The starting design was a helical minibinder of 82 residues, set against a YbjQ family protein from Streptomyces (the sequence may be one domain of it).

Target: MAIDLPYPVNVVTVDIPRREDPVAHSWTVWGDPVRGADAALSSLSVRAAGLGAQEVIGVRLLVLPMALMAYGTAIRYA

Starting design: SYAEVIAIIISAIKNVKEALKDGSMSKKELLKQVKIIINLAKTILKMVEEDFKKEPTEELKKNIKIIKKLLKFLKKLQKEIQ

This is the structural model for those sequences.
């Protein structure tokens, strides 16, 4: 049963920051290993937002036994 | 694969060490990052250990050893930042 999942910050697969502002901080961020791609991406978005990111770029899904983990580069603009 | 997750953990540790050296992040922010890395390493260790119980392989045994070494290093790094 699908349930609307929170995405407090944008997560995108492209490796380029989406805003023209200077990047103040960038760091690697990941969600929890979970079942389902949507759940993995939501976990990443929620985690990144909690750490003060304004977006996550370069997002990839990593396949683990019985789980997926989303990861990418969190961006905070100046 | 577990190799990819281990690489992510190592990369994250490297970023914390670099940020600690150049002072680009506060100690509070660095400790948040270390705690998150520790939680990931613990989660992955549990998964690798469960897989090892089902099908013991040398690769899984190696992954367990590496993750345990990374956890020891992470706890030492955590104390260094505090």
């Amino acid at each position: 049963m699908a349930i609307d999942l929170p995405y407090p910050v944008n997560v995108v697969t492209v490796d380029i920051p989406r805003r023209e502002d200077p990047v103040a901080h960038s760091w690697t961020v990941w969600g929890d290993p979970v079942r389902g791609a949507d759940a993995a991406l939501s976990s990443l978005s929620v985690r990144a937002a909690g750490l003060g990111a304004q977006e996550v770029i370069g997002v990839r899904l990593l396949v683990l036994p019985m789980a997926l983990m989303a990861y990418g580069t969190a961006i905070r603009y100046a | 694969s577990y190799a990819e997750v281990i690489a992510i953990i190592i990369s994250a540790i490297k970023n914390v060490k670099e940020a600690l050296k150049d002072g680009s992040m506060s100690k509070k922010e660095l400790l948040k990052q270390v705690k998150i890395i520790i939680n990931l390493a613990k989660t992955i260790l549990k998964m690798v250990e469960e897989d090892f119980k089902k099908e013991p392989t040398e690769e899984l045994k190696k992954n367990i050893k590496i993750i345990k070494k990374l956890l020891k290093f992470l706890k030492k790094l955590q104390k260094e930042i505090q």

The structures and binding effects described here came from computation, not from measurement.

The binder laid two helices across the target's strands. At its tip, Ser1 made a backbone hydrogen bond with target Val63. Along the first helix, Tyr2 lay against target Leu64 and Pro65, and Glu4 and Val5 against target Leu62. Binder Ile8, Ala12, Ile36, Ile37 and Leu40 surrounded target Trp30. Farther along the second helix, Thr43, Met47 and Asp51 met target Pro33, Leu64 and Pro65, respectively. Each mutant was built on and compared with the best design so far, called the template.

The first mutant was Ile36Ala, in the second helix, where isoleucine had rested on target Trp30, Arg47 and Leu51. Owing to this change, the complex was predicted to strengthen. Alanine only grazed Trp30 and Arg47, and binder Met47 left target Leu64, but hydrogen bonds appeared from binder Asn15 to target Thr28 and between binder Ser24 and target His25. Removing the stiff, branched side chain may have let the helices settle differently. This became the template.

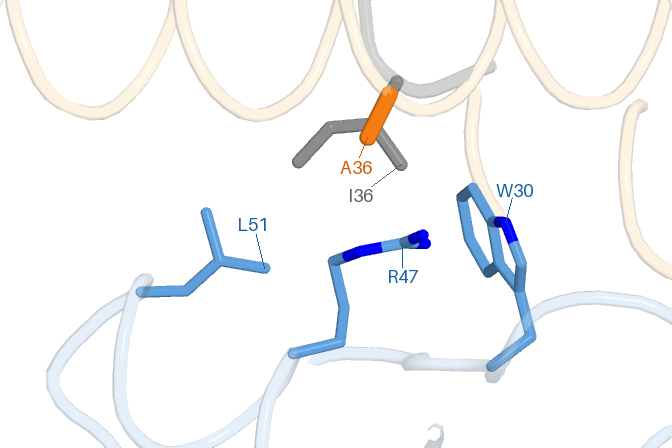
Ile36Ala beside target Trp30, Arg47 and Leu51, with the old side chain gray, the new one orange and target residues blue. Dashes in these pictures mark polar contacts in a single prediction; the text follows the consensus of the predictions, so the two can differ.

Gln33His replaced a second-helix glutamine that leaned on target Trp27. Our model estimated that it boosted binding greatly. Histidine kept Trp27 and also reached target Leu51, and binder Met47 regained target Leu64, although the Asn15 hydrogen bond and binder Lys32's contact with Leu51 dropped out. A flat ring probably fitted between the indole and the leucine better than a flexible amide. The change was carried forward.

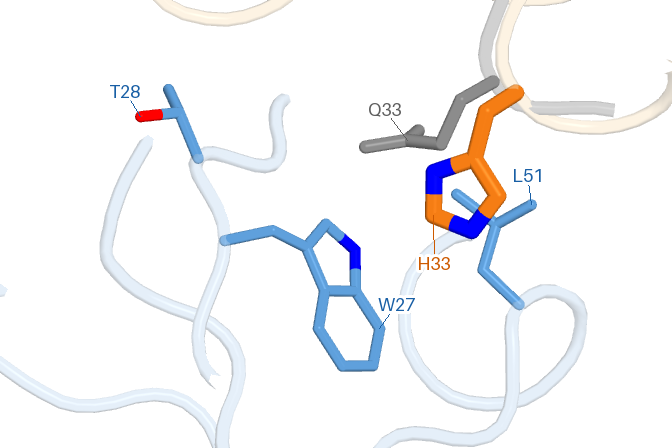
Gln33His with target Trp27, Thr28 and Leu51.

Ser24Ile altered a binder loop residue that only brushed target His25. In the prediction, this mutant looked like a worse binder than the template. Isoleucine did settle against His25, but binder Leu40 lost target Met69. A gain at the edge may have been offset nearer the center.

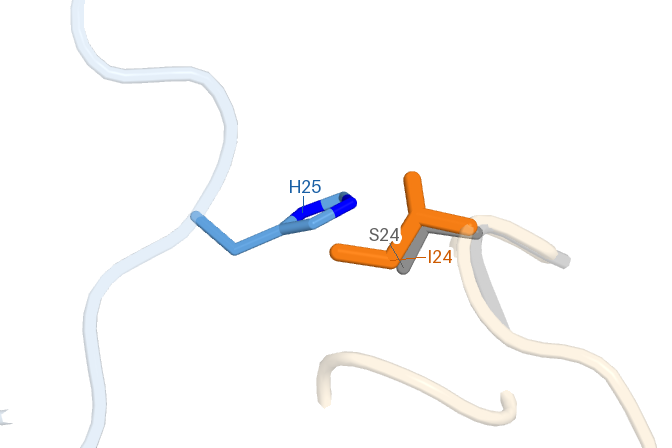
Ser24Ile next to target His25.

Next came Met25Leu, in the same loop, where methionine had no lasting contact with the target. Predicted binding did not change. Leucine reached target His25, but that peripheral contact seemed to add little, and methionine stayed.

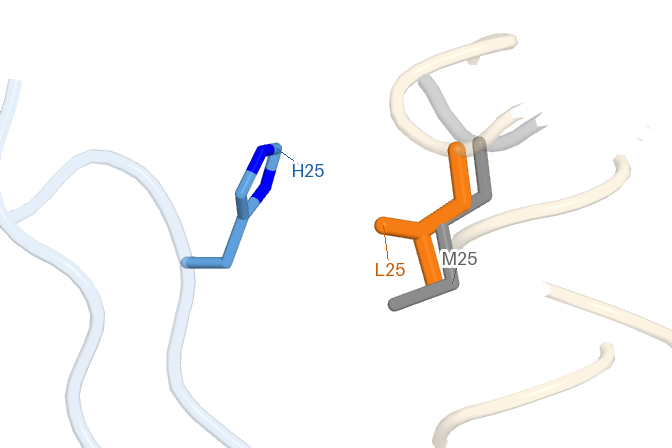
Met25Leu next to target His25.

Ile44Asp changed a second-helix residue in light contact with target Pro33 and Leu64. With it, the modelled complex weakened sharply. The mutant could not be placed on the target with confidence. A carboxylate beside these nonpolar residues would shed water without finding a partner, and it may also have disturbed the binder's own packing.

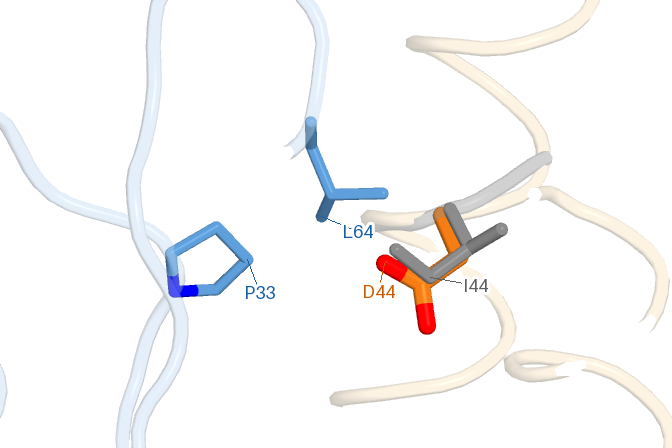
Ile44Asp, laid onto the template's pose, with target Pro33 and Leu64.

Val5Met/Ile37Val changed both helices: Val5 had nestled among target Leu62, Leu64 and Met69, and Ile37 against target Trp30. The model estimated that the pair diminished binding severely. No reliable arrangement emerged. Methionine may have crowded its site, or valine may have left a gap by the tryptophan, but the two effects could not be separated.

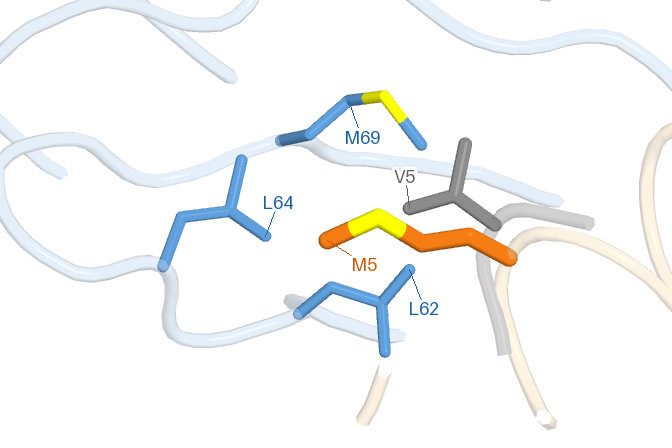
Val5Met with target Leu62, Leu64 and Met69.

His33Asn/Glu50Asp replaced the ring touching target Trp27 and Leu51 and shortened a glutamate with no regular target contact. This mutant looked, by computation, like a far worse binder than the template. Its position on the target was uncertain. Loss of the ring's packing was a plausible cause, though aspartate also favors helices less than glutamate does and may have contributed.

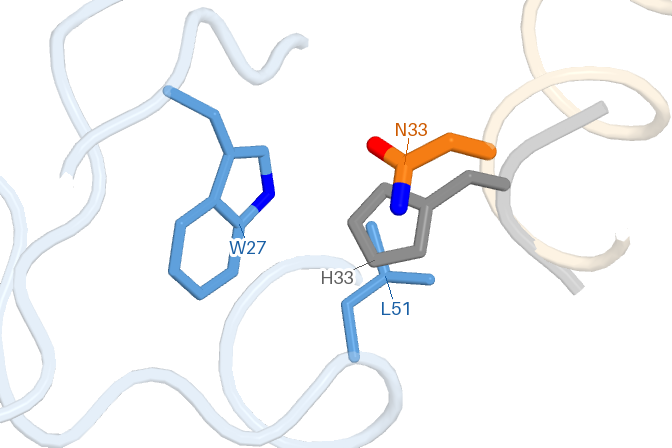
His33Asn with target Trp27 and Leu51.

His33Lys/Ala36Leu replaced the same histidine, along with the alanine that skimmed target Trp30 and Arg47. The pair made no real difference to predicted binding. Lysine hardly met target Trp27, while leucine lay against target Arg47 and Leu51. Binder Lys32 touched Leu51 and hydrogen-bonded to the backbone of target Gly50, and binder Ile44 closed on target Leu64. Meanwhile binder Val5 lost target Leu64 and Met69, and binder Thr43 lost target Pro33. Gains and losses apparently balanced, so position 36 could hold a larger side chain in this setting. The template was retained.

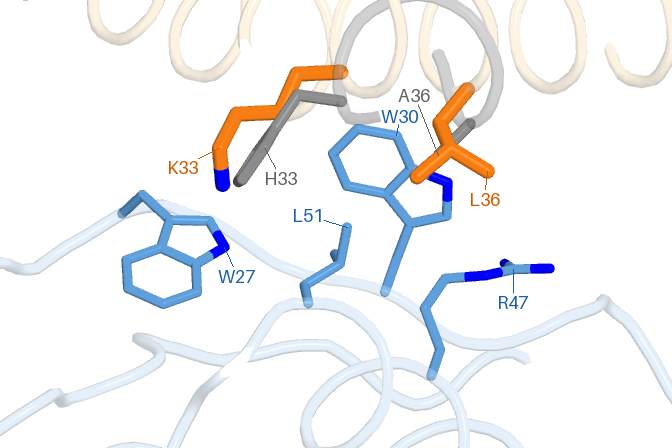
His33Lys/Ala36Leu with target Trp27, Trp30, Arg47 and Leu51.

Met47Gln swapped a second-helix methionine that lay across target Pro33 and Leu64. As a result, the complex was expected to weaken greatly. No trustworthy pose was found. Glutamine has a similar reach, so its polar amide was the likely difficulty on this greasy patch.

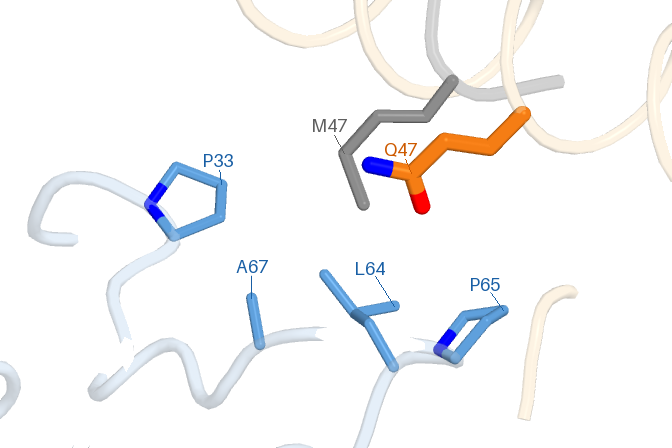
Met47Gln with target Pro33, Leu64, Pro65 and Ala67.

Met47Glu put a carboxylate in place of that methionine, again facing target Pro33 and Leu64. Our model estimated a steep fall in binding. This mutant also lacked a dependable placement, consistent with a patch that offered nothing to repay the burial of a polar or charged group.

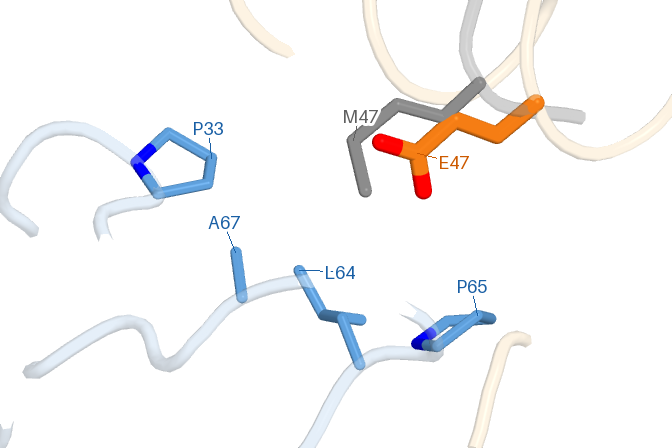
Met47Glu with target Pro33, Leu64, Pro65 and Ala67.

Ser11Tyr, in the first helix, replaced a serine hydrogen-bonded to target Thr28. The modelled mutant looked like a much poorer binder than the template. Tyrosine made only glancing contact with Thr28, the hydrogen bond was gone, and binder Leu40 came off target Met69. The ring was probably too bulky for a position so close to the strand.

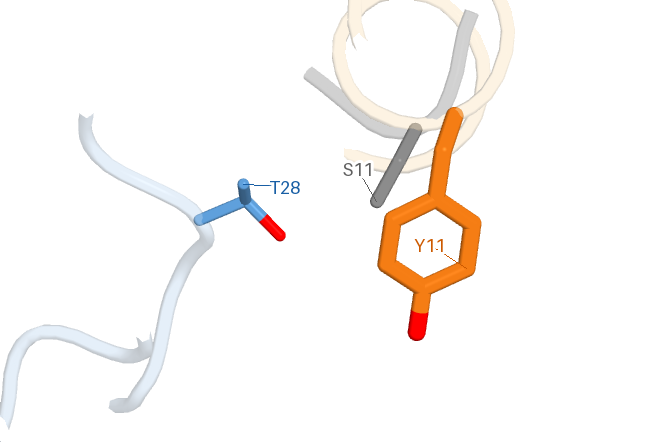
Ser11Tyr beside target Thr28.

Then came Asp51Ser/Lys54Ala, toward the end of the second helix, where the aspartate just reached target Pro65 and the lysine had no consistent target contact. The pair helped predicted binding. Serine touched Pro65 just as lightly and alanine stayed clear, so the contacts did not explain the gain, and neither change could be credited alone. Both entered the template.

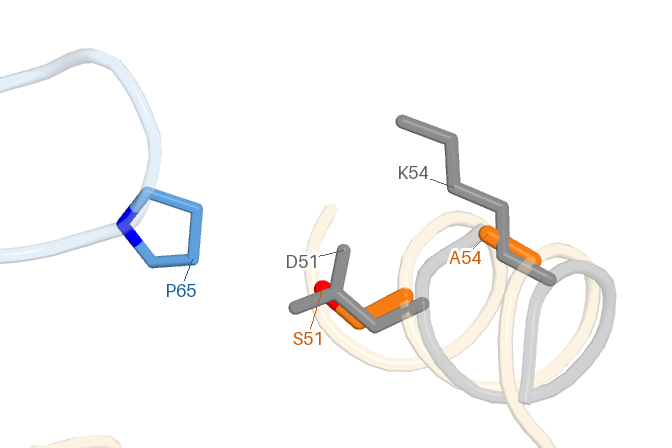
Asp51Ser/Lys54Ala near target Pro65.

Ser24Ile was tried again on this template, whose loop serine still only brushed target His25. With the change, the computed complex held about as before. Isoleucine again rested on His25, this time with no loss elsewhere. In neither background did that contact bring a predicted benefit, and serine stayed.

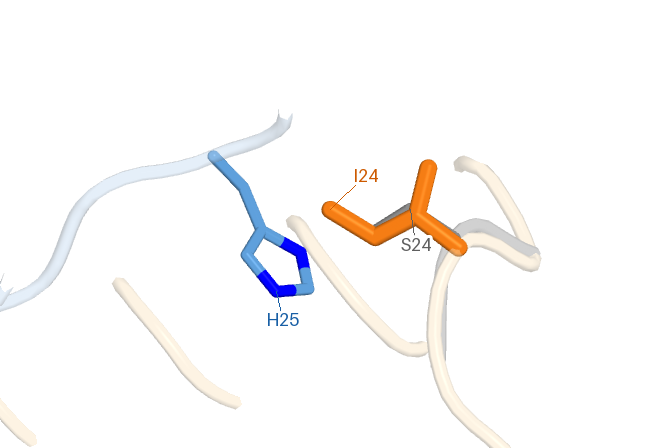
Ser24Ile beside target His25.

Asn15Leu replaced a first-helix asparagine that, in this template, lay on target Trp27 and hydrogen-bonded to the backbone of target Thr28. The model estimated that it greatly diminished binding. Leucine kept Trp27 but could not make the hydrogen bond. Binder Ser11 also lost its bond to Thr28, and binder Val5 lost target Leu64. The strand's exposed backbone probably needed a polar partner.

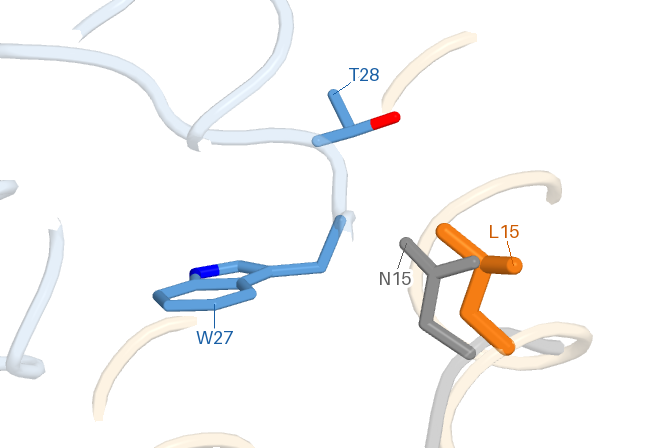
Asn15Leu with target Trp27 and Thr28.

Asn15Glu offered a longer, acidic side chain in place of the same asparagine, with its Trp27 contact and Thr28 backbone bond on the target. In the prediction, it looked like neither a better nor a worse binder. Glutamate lay along both residues and hydrogen-bonded to the backbone and side chain of Thr28, while binder Ser11 lost its bond. Set beside the leucine result, this suggested that polar pairing with Thr28 mattered more than which residue supplied it. Asparagine was kept.

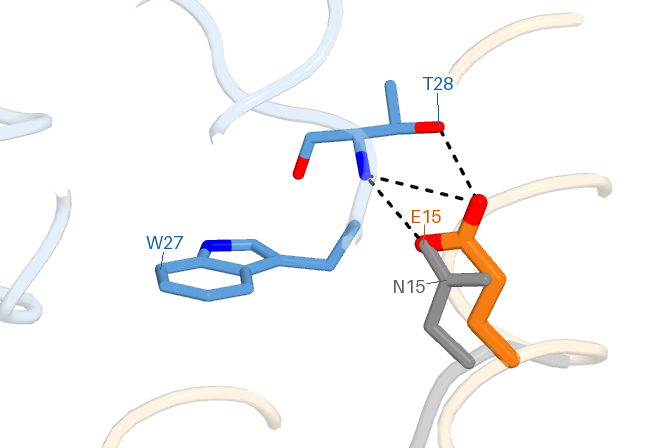
Asn15Glu with target Trp27 and Thr28.

Ser1Ile/Met47Leu changed the serine whose backbone paired with target Val63 and the methionine spanning target Pro33 and Leu64. Together they hurt predicted binding. Ile1 touched target Pro65 but lacked the backbone bond, and Leu47 lost Pro33 and scarcely reached Leu64. Binder Glu4 gained a hydrogen bond to target Tyr71, while binder Val5 lost target Leu64. Either the detached tip or leucine's shorter reach could have been responsible.

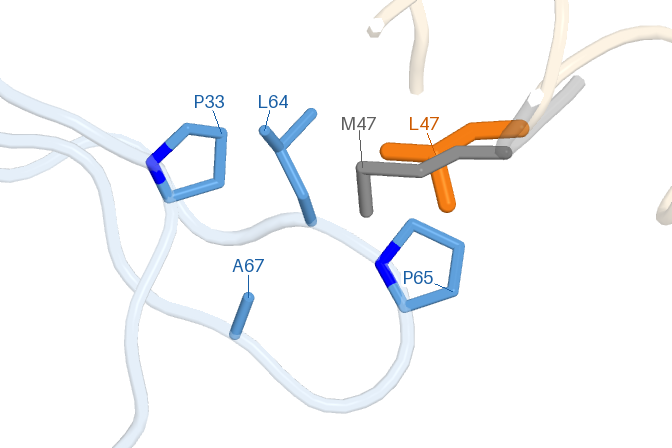
Met47Leu with target Pro33, Leu64, Pro65 and Ala67.

Glu49Lys reversed the charge of a second-helix residue with no persistent target contact. Under this change, the modelled complex stayed much as it was. Lysine likewise kept away from the target, where its charge presumably mattered little. The change was not adopted.

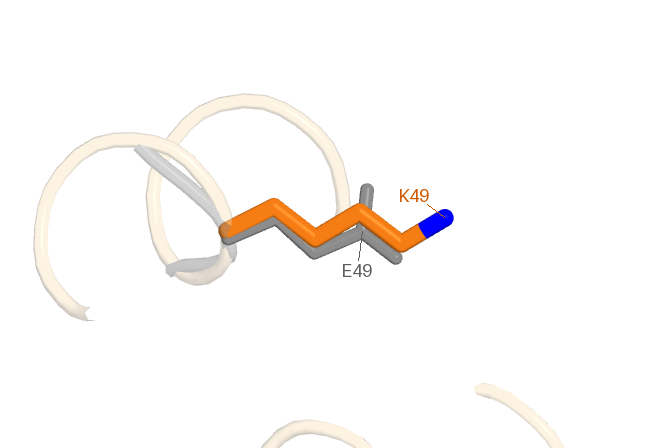
Glu49Lys, with no target residue close enough to be drawn.

Lys53Ala trimmed another second-helix residue that stood clear of the target. Our model estimated no appreciable change in binding. Alanine made no contact either, as would be expected outside the interface, and the template stood.

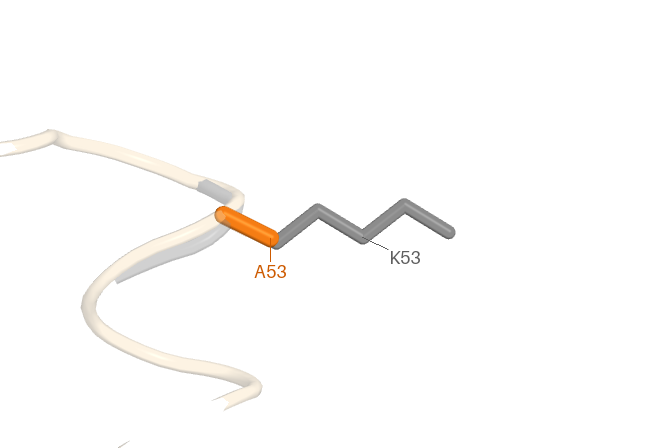
Lys53Ala, with no target residue near enough to be shown.

The best design overall carried Gln33His/Ile36Ala/Asp51Ser/Lys54Ala. It was predicted to bind far better than the starting design, with a confidently modelled interface.

Final design: SYAEVIAIIISAIKNVKEALKDGSMSKKELLKHVKAIINLAKTILKMVEESFKAEPTEELKKNIKIIKKLLKFLKKLQKEIQ

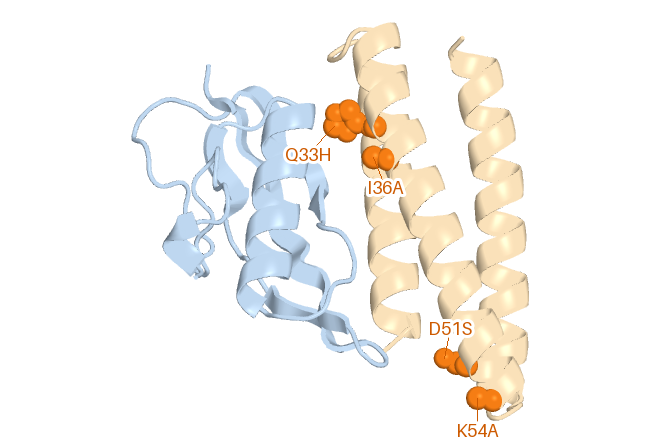
The whole final complex, with the target pale blue, the binder pale orange and side chains that differ from the start as orange spheres.

The predictions favored a binder that covered the target's nonpolar strand surface with closely fitted side chains. Binder Ile8, Ala12, Ile37 and Leu40 enclosed target Trp30, Val5 sat among target Leu62, Leu64 and Met69, and Ser1 paired its backbone with target Val63. Binder position 47 did best with long, nonpolar methionine across target Pro33 and Leu64, and position 33 with a histidine ring against target Trp27 and Leu51. Alanine was preferred to isoleucine at binder position 36, though leucine was tolerated alongside Lys33. Target Thr28 called for polar partners: a small serine at binder position 11 and a hydrogen-bonding side chain, asparagine or glutamate, at 15. Serine at 51 and alanine at 54 were favored as a pair, for unclear reasons.

The changes to avoid, by these predictions, were an acid at binder position 44, a polar or acidic residue at 47, a bulky ring at 11 and a purely nonpolar side chain at 15. Extra packing against target His25 and changes of charge at binder positions 49 and 53 offered no predicted gain.